Scientist: The target is an RNA-binding protein from Hyphomicrobiales: MARQRERTDPPEPASPARQRIDLFIWHARFLRSRSAAADLVRKGHVRVNALRVTQPGHSLKTGDVLTLALPGRTWIVRVEAFSERRGPAEAGLALYTRLDAAMDATSA

The starting antibody Fv is: VH: QVQLQQPGAELVKPGASVKVSCKASGYTSTLAAFYWVKQRPGQGLEWIGRIATLFGVANYNQKFKGKATLTVDKSSSTAYMQLSSLTSEDSAVYYCAIQLDPSSSYLEYWGQGTSVTVSS VL: DIVMTQSQKFMSTSVGDRVSVTCKASQNVLNALAWYQQKPGQSPKALIYSASNRASGVPDRFTGSGSGTDFTLTISNVQSEDLAEYFCQQLFSITGTFGAGTKLELK

A model of the two together, with the target as the first chain:
Amino acid sequence: MARQRERTDPPEPASPARQRIDLFIWHARFLRSRSAAADLVRKGHVRVNALRVTQPGHSLKTGDVLTLALPGRTWIVRVEAFSERRGPAEAGLALYTRLDAAMDATSA
Amino acid sequence: QVQLQQPGAELVKPGASVKVSCKASGYTSTLAAFYWVKQRPGQGLEWIGRIATLFGVANYNQKFKGKATLTVDKSSSTAYMQLSSLTSEDSAVYYCAIQLDPSSSYLEYWGQGTSVTVSS
Amino acid sequence: DIVMTQSQKFMSTSVGDRVSVTCKASQNVLNALAWYQQKPGQSPKALIYSASNRASGVPDRFTGSGSGTDFTLTISNVQSEDLAEYFCQQLFSITGTFGAGTKLELK
């Protein structure tokens, strides 16, 4: 029987079943820091399934629809997955679907 | 050009399981997600679930939780759907489809479908 | 779940006519709506994405319109090859529901 070596590589990216909203906003790269994400939530600039959320530790699940009043524009996104860390830009894009992209491009 | 290859037919016995493959080619994005759709003879289209390739995250229509299990093998660009505890209600054509860009609201490419027949 | 209603199960038309297939969502789905064409014995083919954008290779006689809850697929100058079943699908929710379909038939 071949002996297993203890692995030092990072584990495969995992998708937690739930994640804090401040972590999600930061991991998805909507804001550059977790503290900025927490401030956005505390200031009442975030809705989850149409309801205002002010607790940065609010627990999200996949399928939740977020309204994010970000500097310069509002985004409506659906949560697709969670990552254990803030990864590169492509990994951030995989965490959500923007539901208002075409409307934002054509709406006044 | 994106192509999705599925087996044409699967004949299975009641109570058994079947695993349907969907091999994709012709794209390079890691943002792609595979969708599975059921169509019984003479009926409409029913969404079963989706699986995102990057994280292997699967989401299911509640009706199919416990019935369908979705997996993906990134190295071969192949998605799989396993249907368990088969009954005659599971006899249908099963399509895989791919959404290449999650910001685009449609299933852009479809496989030819797999006809699953549960022998009674 | 979001219910997608196509109130017309069958529509009769003639070559050269203009026909409109409607789809109503039970809640606001923004523009996250797709239209598909399915011919007998074939897999569905994407026609319209994000409510109004034609998919690649789709003739310009197919147009999509609407947003929110009310959506329309319009086929101008109907051709015999357009005889098919047409489905709408919302992709606002992960549960991505389809309408029941509208079958377009020749008179």
């Amino acid at each position: 029987m071949a002996r297993q070596r203890e692995r030092t590589d990072p584990p495969e990216p995992a998708s937690p079943a739930r994640q804090r909203i401040d972590l999600f906003i930061w991991h998805a790269r909507f804001l550059r820091s977790r503290s900025a994400a927490a401030d956005l939530v505390r200031k009442g600039h975030v809705r989850v399934n149409a309801l205002r959320v002010t607790q940065p530790g609010h627990s999200l699940k996949t399928g939740d629809v977020l309204t994010l009043a970000l500097p310069g524009r509002t985004w409506i996104v659906r949560v697709e997955a969670f990552s254990e860390r803030r990864g590169p830009a492509e990994a951030g894009l995989a965490l959500y679907t923007r539901l208002d992209a075409a409307m934002d491009a054509t709406s006044a | 050009q994106v192509q999705l290859q599925q087996p044409g037919a699967e004949l299975v016995k009641p109570g058994a399981s079947v695993k349907v493959s969907c091999k994709a080619s012709g794209y390079t994005s890691t943002l792609a997600a595979f969708y599975w759709v059921k169509q019984r003879p003479g009926q409409g289209l029913e969404w079963i679930g989706r699986i995102a390739t990057l994280f292997g995250v699967a989401n299911y229509n509640q009706k199919f939780k416990g019935k369908a299990t979705l997996t993906v093998d990134k190295s071969s660009s192949t998605a799989y759907m396993q249907l368990s505890s088969l009954t005659s209600e599971d006899s249908a054509v099963y399509y895989c489809a791919i959404q290449l860009d999650p910001s685009s609201s449609y299933l852009e490419y479809w496989g030819q479908g797999t006809s699953v027949t549960v022998s009674s | 779940d979001i219910v997608m209603t196509q109130s017309q199960k069958f529509m009769s038309t003639s070559v050269g006519d203009r026909v409109s297939v409607t789809c109503k969502a039970s809640q606001n789905v923004l523009n996250a709506l797709a239209w598909y064409q399915q011919k007998p014995g074939q897999s569905p083919k994407a026609l319209i994405y994000s409510a109004s954008n034609r998919a690649s290779g789709v003739p310009d006689r197919f147009t999509g319109s609407g947003s929110g809850t009310d959506f329309t697929l319009t086929i101008s100058n109907v051709q015999s090859e357009d005889l098919a079943e047409y489905f709408c699908q919302q992709l606002f929710s992960i549960t991505g529901t389809f309408g029941a379909g509208t079958k377009l038939e020749l008179k």

Where do they meet?

Colleague: The heavy chain sits mainly against the target's helix around Glu90 to Leu95. The light chain covers Val65, Ile76, Leu99 and Met103, and its CDR-L3 backbone hydrogen-bonds to Arg78. All structures and binding outcomes here are computed, not measured. Numbering is sequential along each chain. Antibody residues are marked heavy or light, and the rest are the target's.

Scientist: Heavy Leu54 rests on Ala91 and Ala94, and light Leu30 on Ile76, Leu99 and Met103. What does heavy L54N/light L30N do?

Colleague: It ranks worse than the starting baseline. The asparagines only graze Ala94 and Ile76 respectively, and light Asn31 loses Met103. Polar amides probably suit these hydrophobic patches poorly, though either substitution could be responsible.

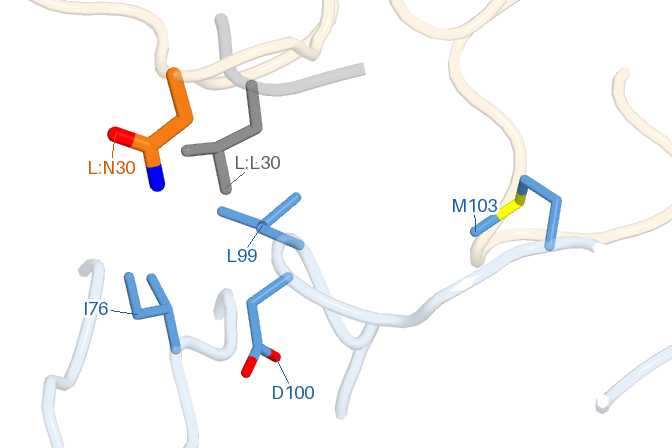
Light L30N near Ile76, Leu99, Asp100 and Met103, with the old side chain gray, the new one orange and target residues blue. Throughout, dashed lines are the polar contacts of just the one model drawn; the discussion ignores those that don't recur across predictions.

Scientist: What about light L30F alone, in that same patch?

Colleague: This mutant also ranks worse. Phenylalanine keeps Ile76 but gives up Leu99 and Met103, suggesting that shape matters as well as hydrophobicity.

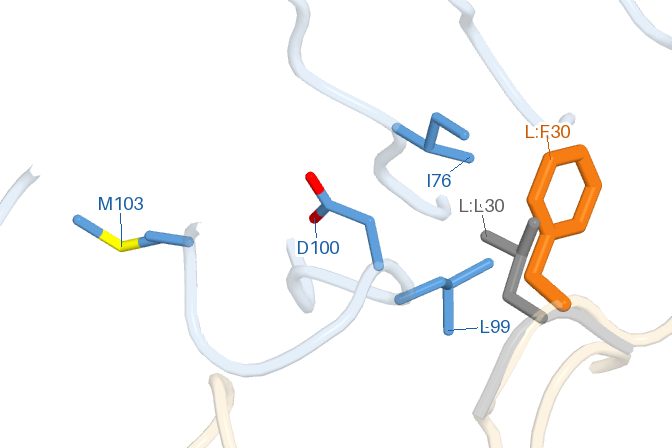
Light L30F with Ile76, Leu99, Asp100 and Met103.

Scientist: And light L30F/N31G, which also replaces the asparagine lying against Met103?

Colleague: Worse than the baseline again. The ring now contacts only Met103, while glycine just brushes Ala102 and Met103. In neither mutant does phenylalanine span the patch as leucine does.

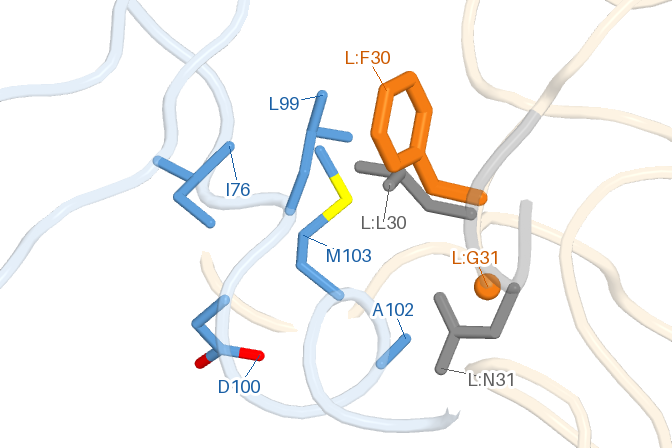
Light L30F/N31G beside Ile76, Leu99, Asp100, Ala102 and Met103.

Scientist: Light Ser50 has only a glancing contact with Ala102. How does light S50I fare?

Colleague: It ranks worse. Isoleucine finds no consistent target contact, so the added bulk seems to buy nothing. The contacts don't otherwise explain the drop.

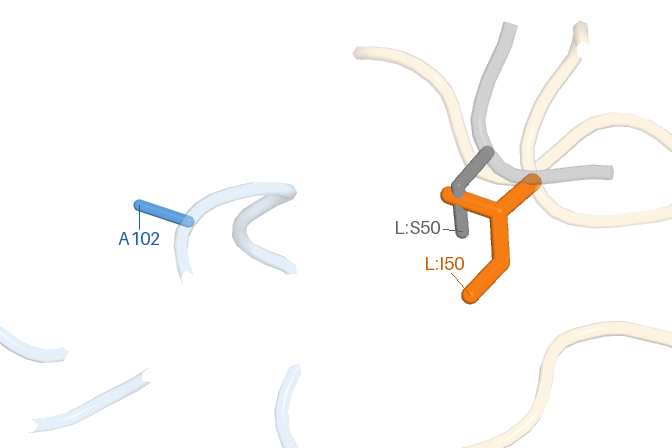
Light S50I near Ala102.

Scientist: Heavy Leu31 lies against Leu93 and Ala94, and heavy Ser103 skims Arg98. What about heavy L31T/S103N?

Colleague: The ranking is about the same, so the baseline stays. Threonine keeps both contacts and adds Glu90, while asparagine grazes Trp75 and Arg98. Heavy Pro102 gains a backbone-to-backbone hydrogen bond with Arg98, but light Asn31 loses Met103. Gains and losses may cancel.

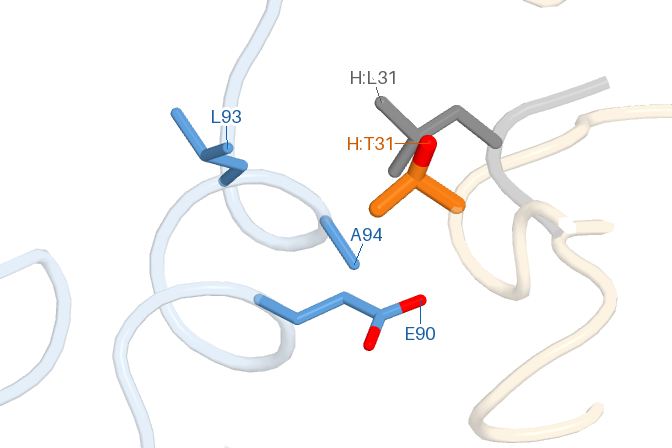
Heavy L31T with Glu90, Leu93 and Ala94.

Scientist: Take heavy R50H/S103N. Besides that serine by Arg98, it replaces an arginine that forms a salt bridge with Glu80.

Colleague: That ranks better and becomes the baseline. Histidine only brushes Glu80, and asparagine lightly touches Arg98 and Ala101. The salt bridge appears dispensable, but these contacts don't explain the gain, and neither substitution appears alone to claim the credit.

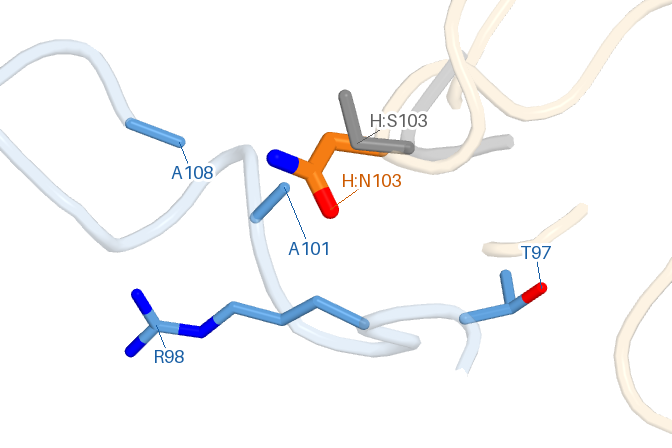
Heavy S103N near Thr97, Arg98, Ala101 and Ala108.

Scientist: Heavy Tyr35 is just within reach of Arg78, and light Ile94 nestles against Thr62, Gly63 and Arg78. What happens with heavy Y35W/light I94Y?

Colleague: The mutant ranks far worse. Tryptophan has no lasting target contact, while the new tyrosine keeps isoleucine's partners. Two larger side chains may crowd the area around Arg78.

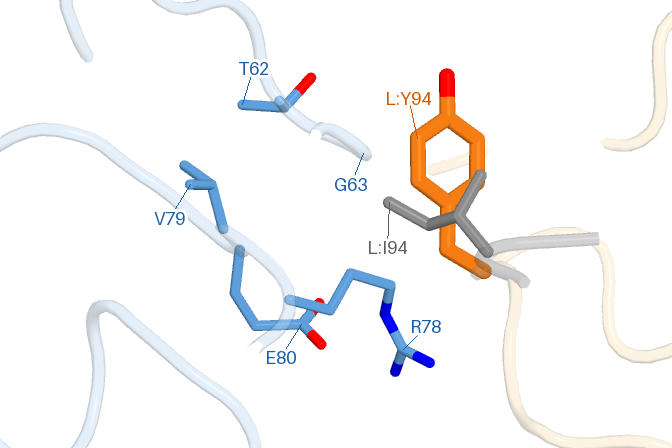
Light I94Y, from the double mutant, with Thr62, Gly63, Arg78, Val79 and Glu80.

Scientist: And light I94Y by itself?

Colleague: It ranks worse, though less severely, which suggests that heavy Y35W adds to the pair's loss. Tyrosine again meets Thr62, Gly63 and Arg78, so the contacts offer no explanation. A compact branched side chain may simply fit more comfortably.

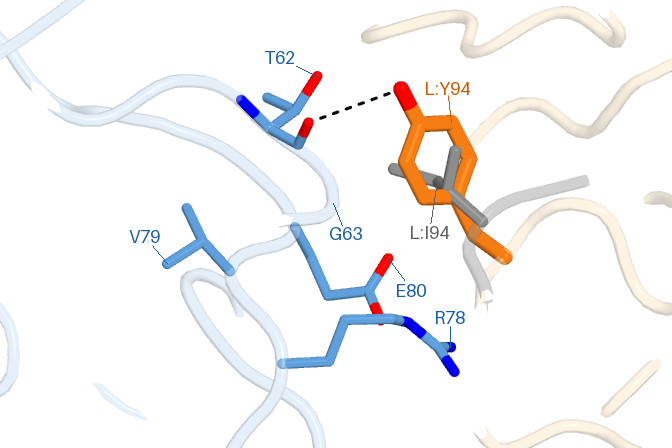
Light I94Y alone, with Thr62, Gly63, Arg78, Val79 and Glu80.

Scientist: Back at heavy Leu54, over Ala91 and Ala94, what does heavy L54Y do?

Colleague: This one ranks better and is carried forward. Tyrosine keeps both alanines and extends to Glu90. Their small side chains probably leave room for a broad ring to lie along the helix.

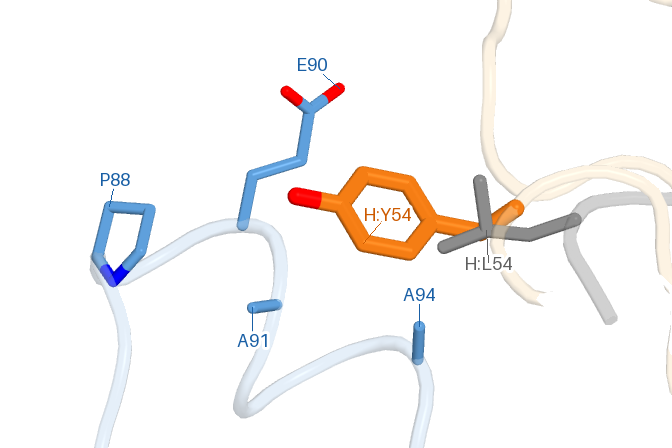
Heavy L54Y beside Pro88, Glu90, Ala91 and Ala94.

Scientist: Heavy Ser105 makes no regular contact with the target. How about heavy S105F?

Colleague: It ranks better, giving a new baseline. Phenylalanine settles against Thr97 and Leu99, and heavy Phe55 gains Ala81. A hydrogen bond that heavy Asn103 makes to the Arg98 backbone in the previous baseline is lost, but the added nonpolar packing likely outweighs it.

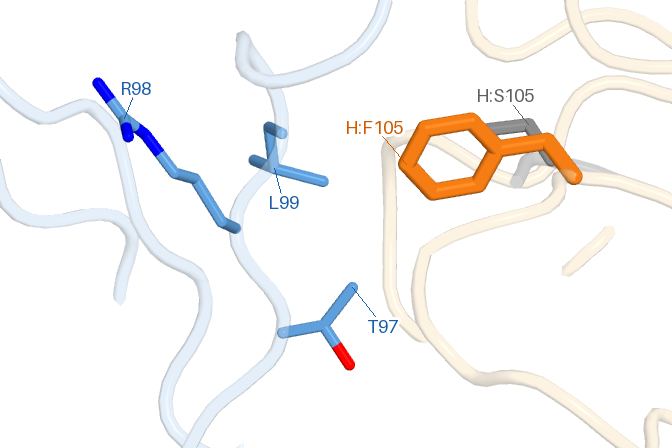
Heavy S105F with Thr97, Arg98 and Leu99.

Scientist: Heavy Thr30 both touches and hydrogen-bonds to Glu90. What comes of heavy T30I?

Colleague: The ranking is essentially unchanged, and threonine stays. Isoleucine keeps the packing without the hydrogen bond. That bond may be worth little, since water can also satisfy a surface glutamate.

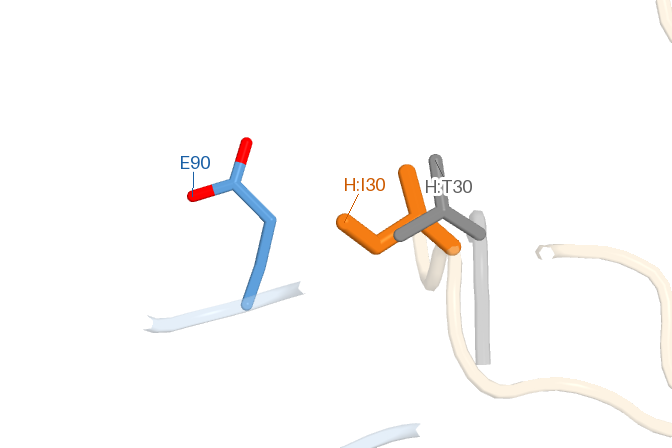
Heavy T30I next to Glu90.

Scientist: Heavy Tyr54 now covers Glu90, Ala91 and Ala94. What if heavy Y54L restores the leucine?

Colleague: The reversion ranks worse. Leucine holds only Ala94, and although light Ile94 picks up Glu80, that apparently doesn't compensate. Both directions of the swap point to the value of wider coverage of the helix, so tyrosine remains.

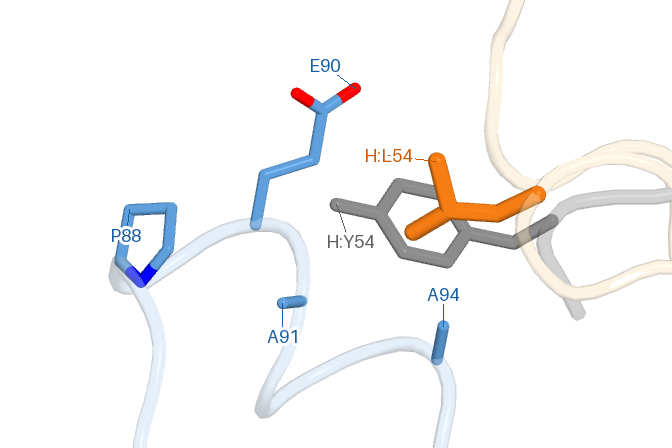
Heavy Y54L with Pro88, Glu90, Ala91 and Ala94.

Scientist: Light Phe92 sits on Val65 and Leu99, with its backbone hydrogen-bonded to Arg78. And light F92Y?

Colleague: It ranks level with the baseline and isn't kept. All those contacts persist, so the ring and backbone seem to do the work, with the hydroxyl merely tolerated.

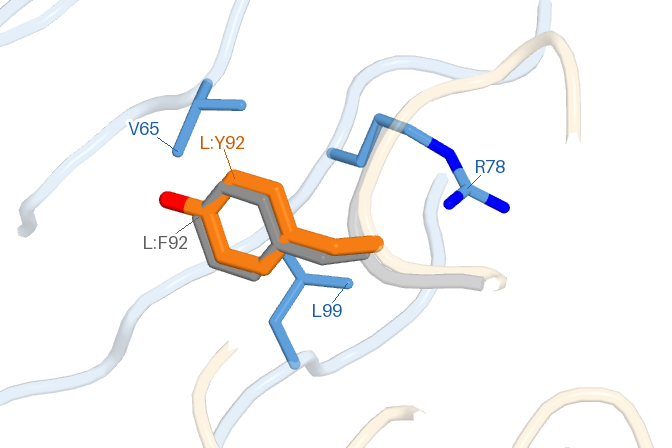
Light F92Y among Val65, Arg78 and Leu99.

Scientist: Light Asn31 leans on Met103. Where does light N31Y land?

Colleague: About even, so asparagine stays. Tyrosine reaches Leu99, Asp100, Ala102 and Met103, and hydrogen-bonds to the Ala102 backbone. Why that brings no gain is unclear, but more contact need not mean stronger predicted binding.

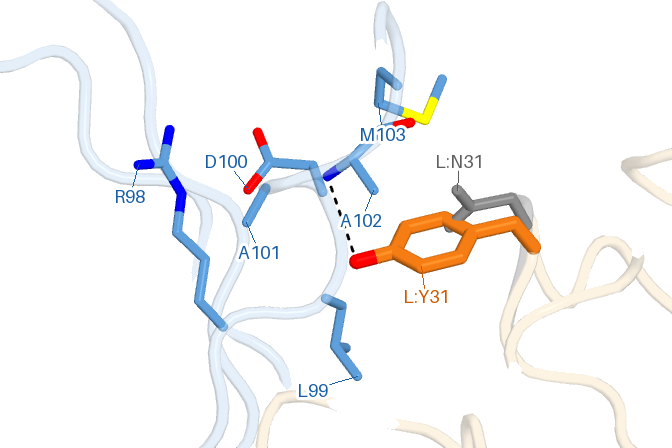
Light N31Y beside the stretch from Arg98 to Met103.

Scientist: What about heavy T30K/L31F, replacing the threonine bonded to Glu90 and the leucine on Leu93 and Ala94?

Colleague: There is no real change in rank, and neither substitution is kept. Lysine forms a salt bridge with Glu90, phenylalanine covers Glu90, Leu93 and Ala94, and heavy Tyr54 gains a hydrogen bond to Glu90. As with heavy T30I, polar bonding to this glutamate seems to matter little.

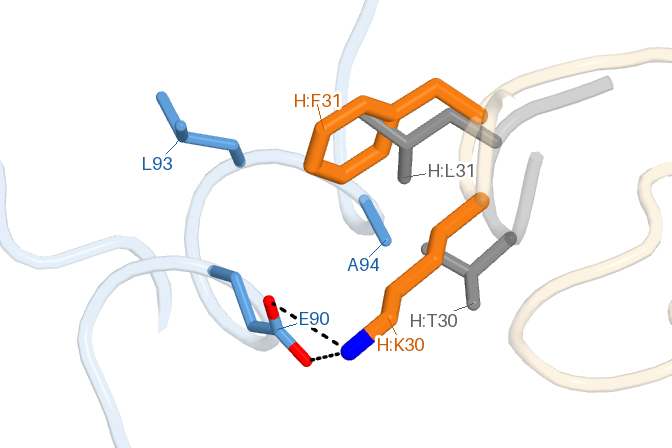
Heavy T30K/L31F with Glu90, Leu93 and Ala94.

Scientist: Which design comes out best overall?

Colleague: The one carrying heavy R50H/L54Y/S103N/S105F, with the light chain unchanged. It ranks far better than the start, and its interface is predicted with confidence. Its sequence is: VH: QVQLQQPGAELVKPGASVKVSCKASGYTSTLAAFYWVKQRPGQGLEWIGHIATYFGVANYNQKFKGKATLTVDKSSSTAYMQLSSLTSEDSAVYYCAIQLDPNSFYLEYWGQGTSVTVSS VL: DIVMTQSQKFMSTSVGDRVSVTCKASQNVLNALAWYQQKPGQSPKALIYSASNRASGVPDRFTGSGSGTDFTLTISNVQSEDLAEYFCQQLFSITGTFGAGTKLELK

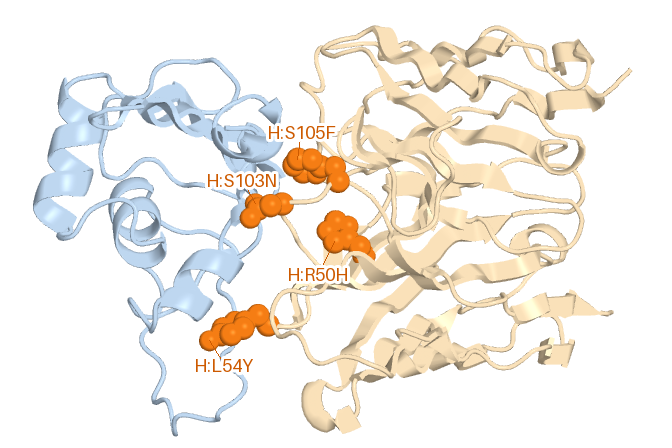
The final complex, with the target pale blue, the antibody pale orange and side chains that differ from the start as orange spheres.

Scientist: So what does this target want from a binder?

Colleague: The predictions favor well-fitted nonpolar packing. On the heavy chain, that means tyrosine at 54 across Glu90, Ala91 and Ala94, and phenylalanine at 105 on Thr97 and Leu99. Heavy Phe55 and Val57 add packing around Ala81, though no mutant tests them. Heavy His50 and Asn103 are supported only as a pair.

On the light chain, the predictions favor leucine at 30 by Leu99 and isoleucine at 94 by Thr62, Gly63 and Arg78. Either phenylalanine or tyrosine serves at light 92, and the backbone of light 91 to 93 hydrogen-bonds to Arg78. Heavy 30 and 31 and light 31 appear tolerant.

They disfavor phenylalanine at light 30, tyrosine at light 94, especially alongside tryptophan at heavy 35, isoleucine at light 50, and asparagines together at heavy 54 and light 30. Extra polar bonds to Glu90 bring no predicted benefit.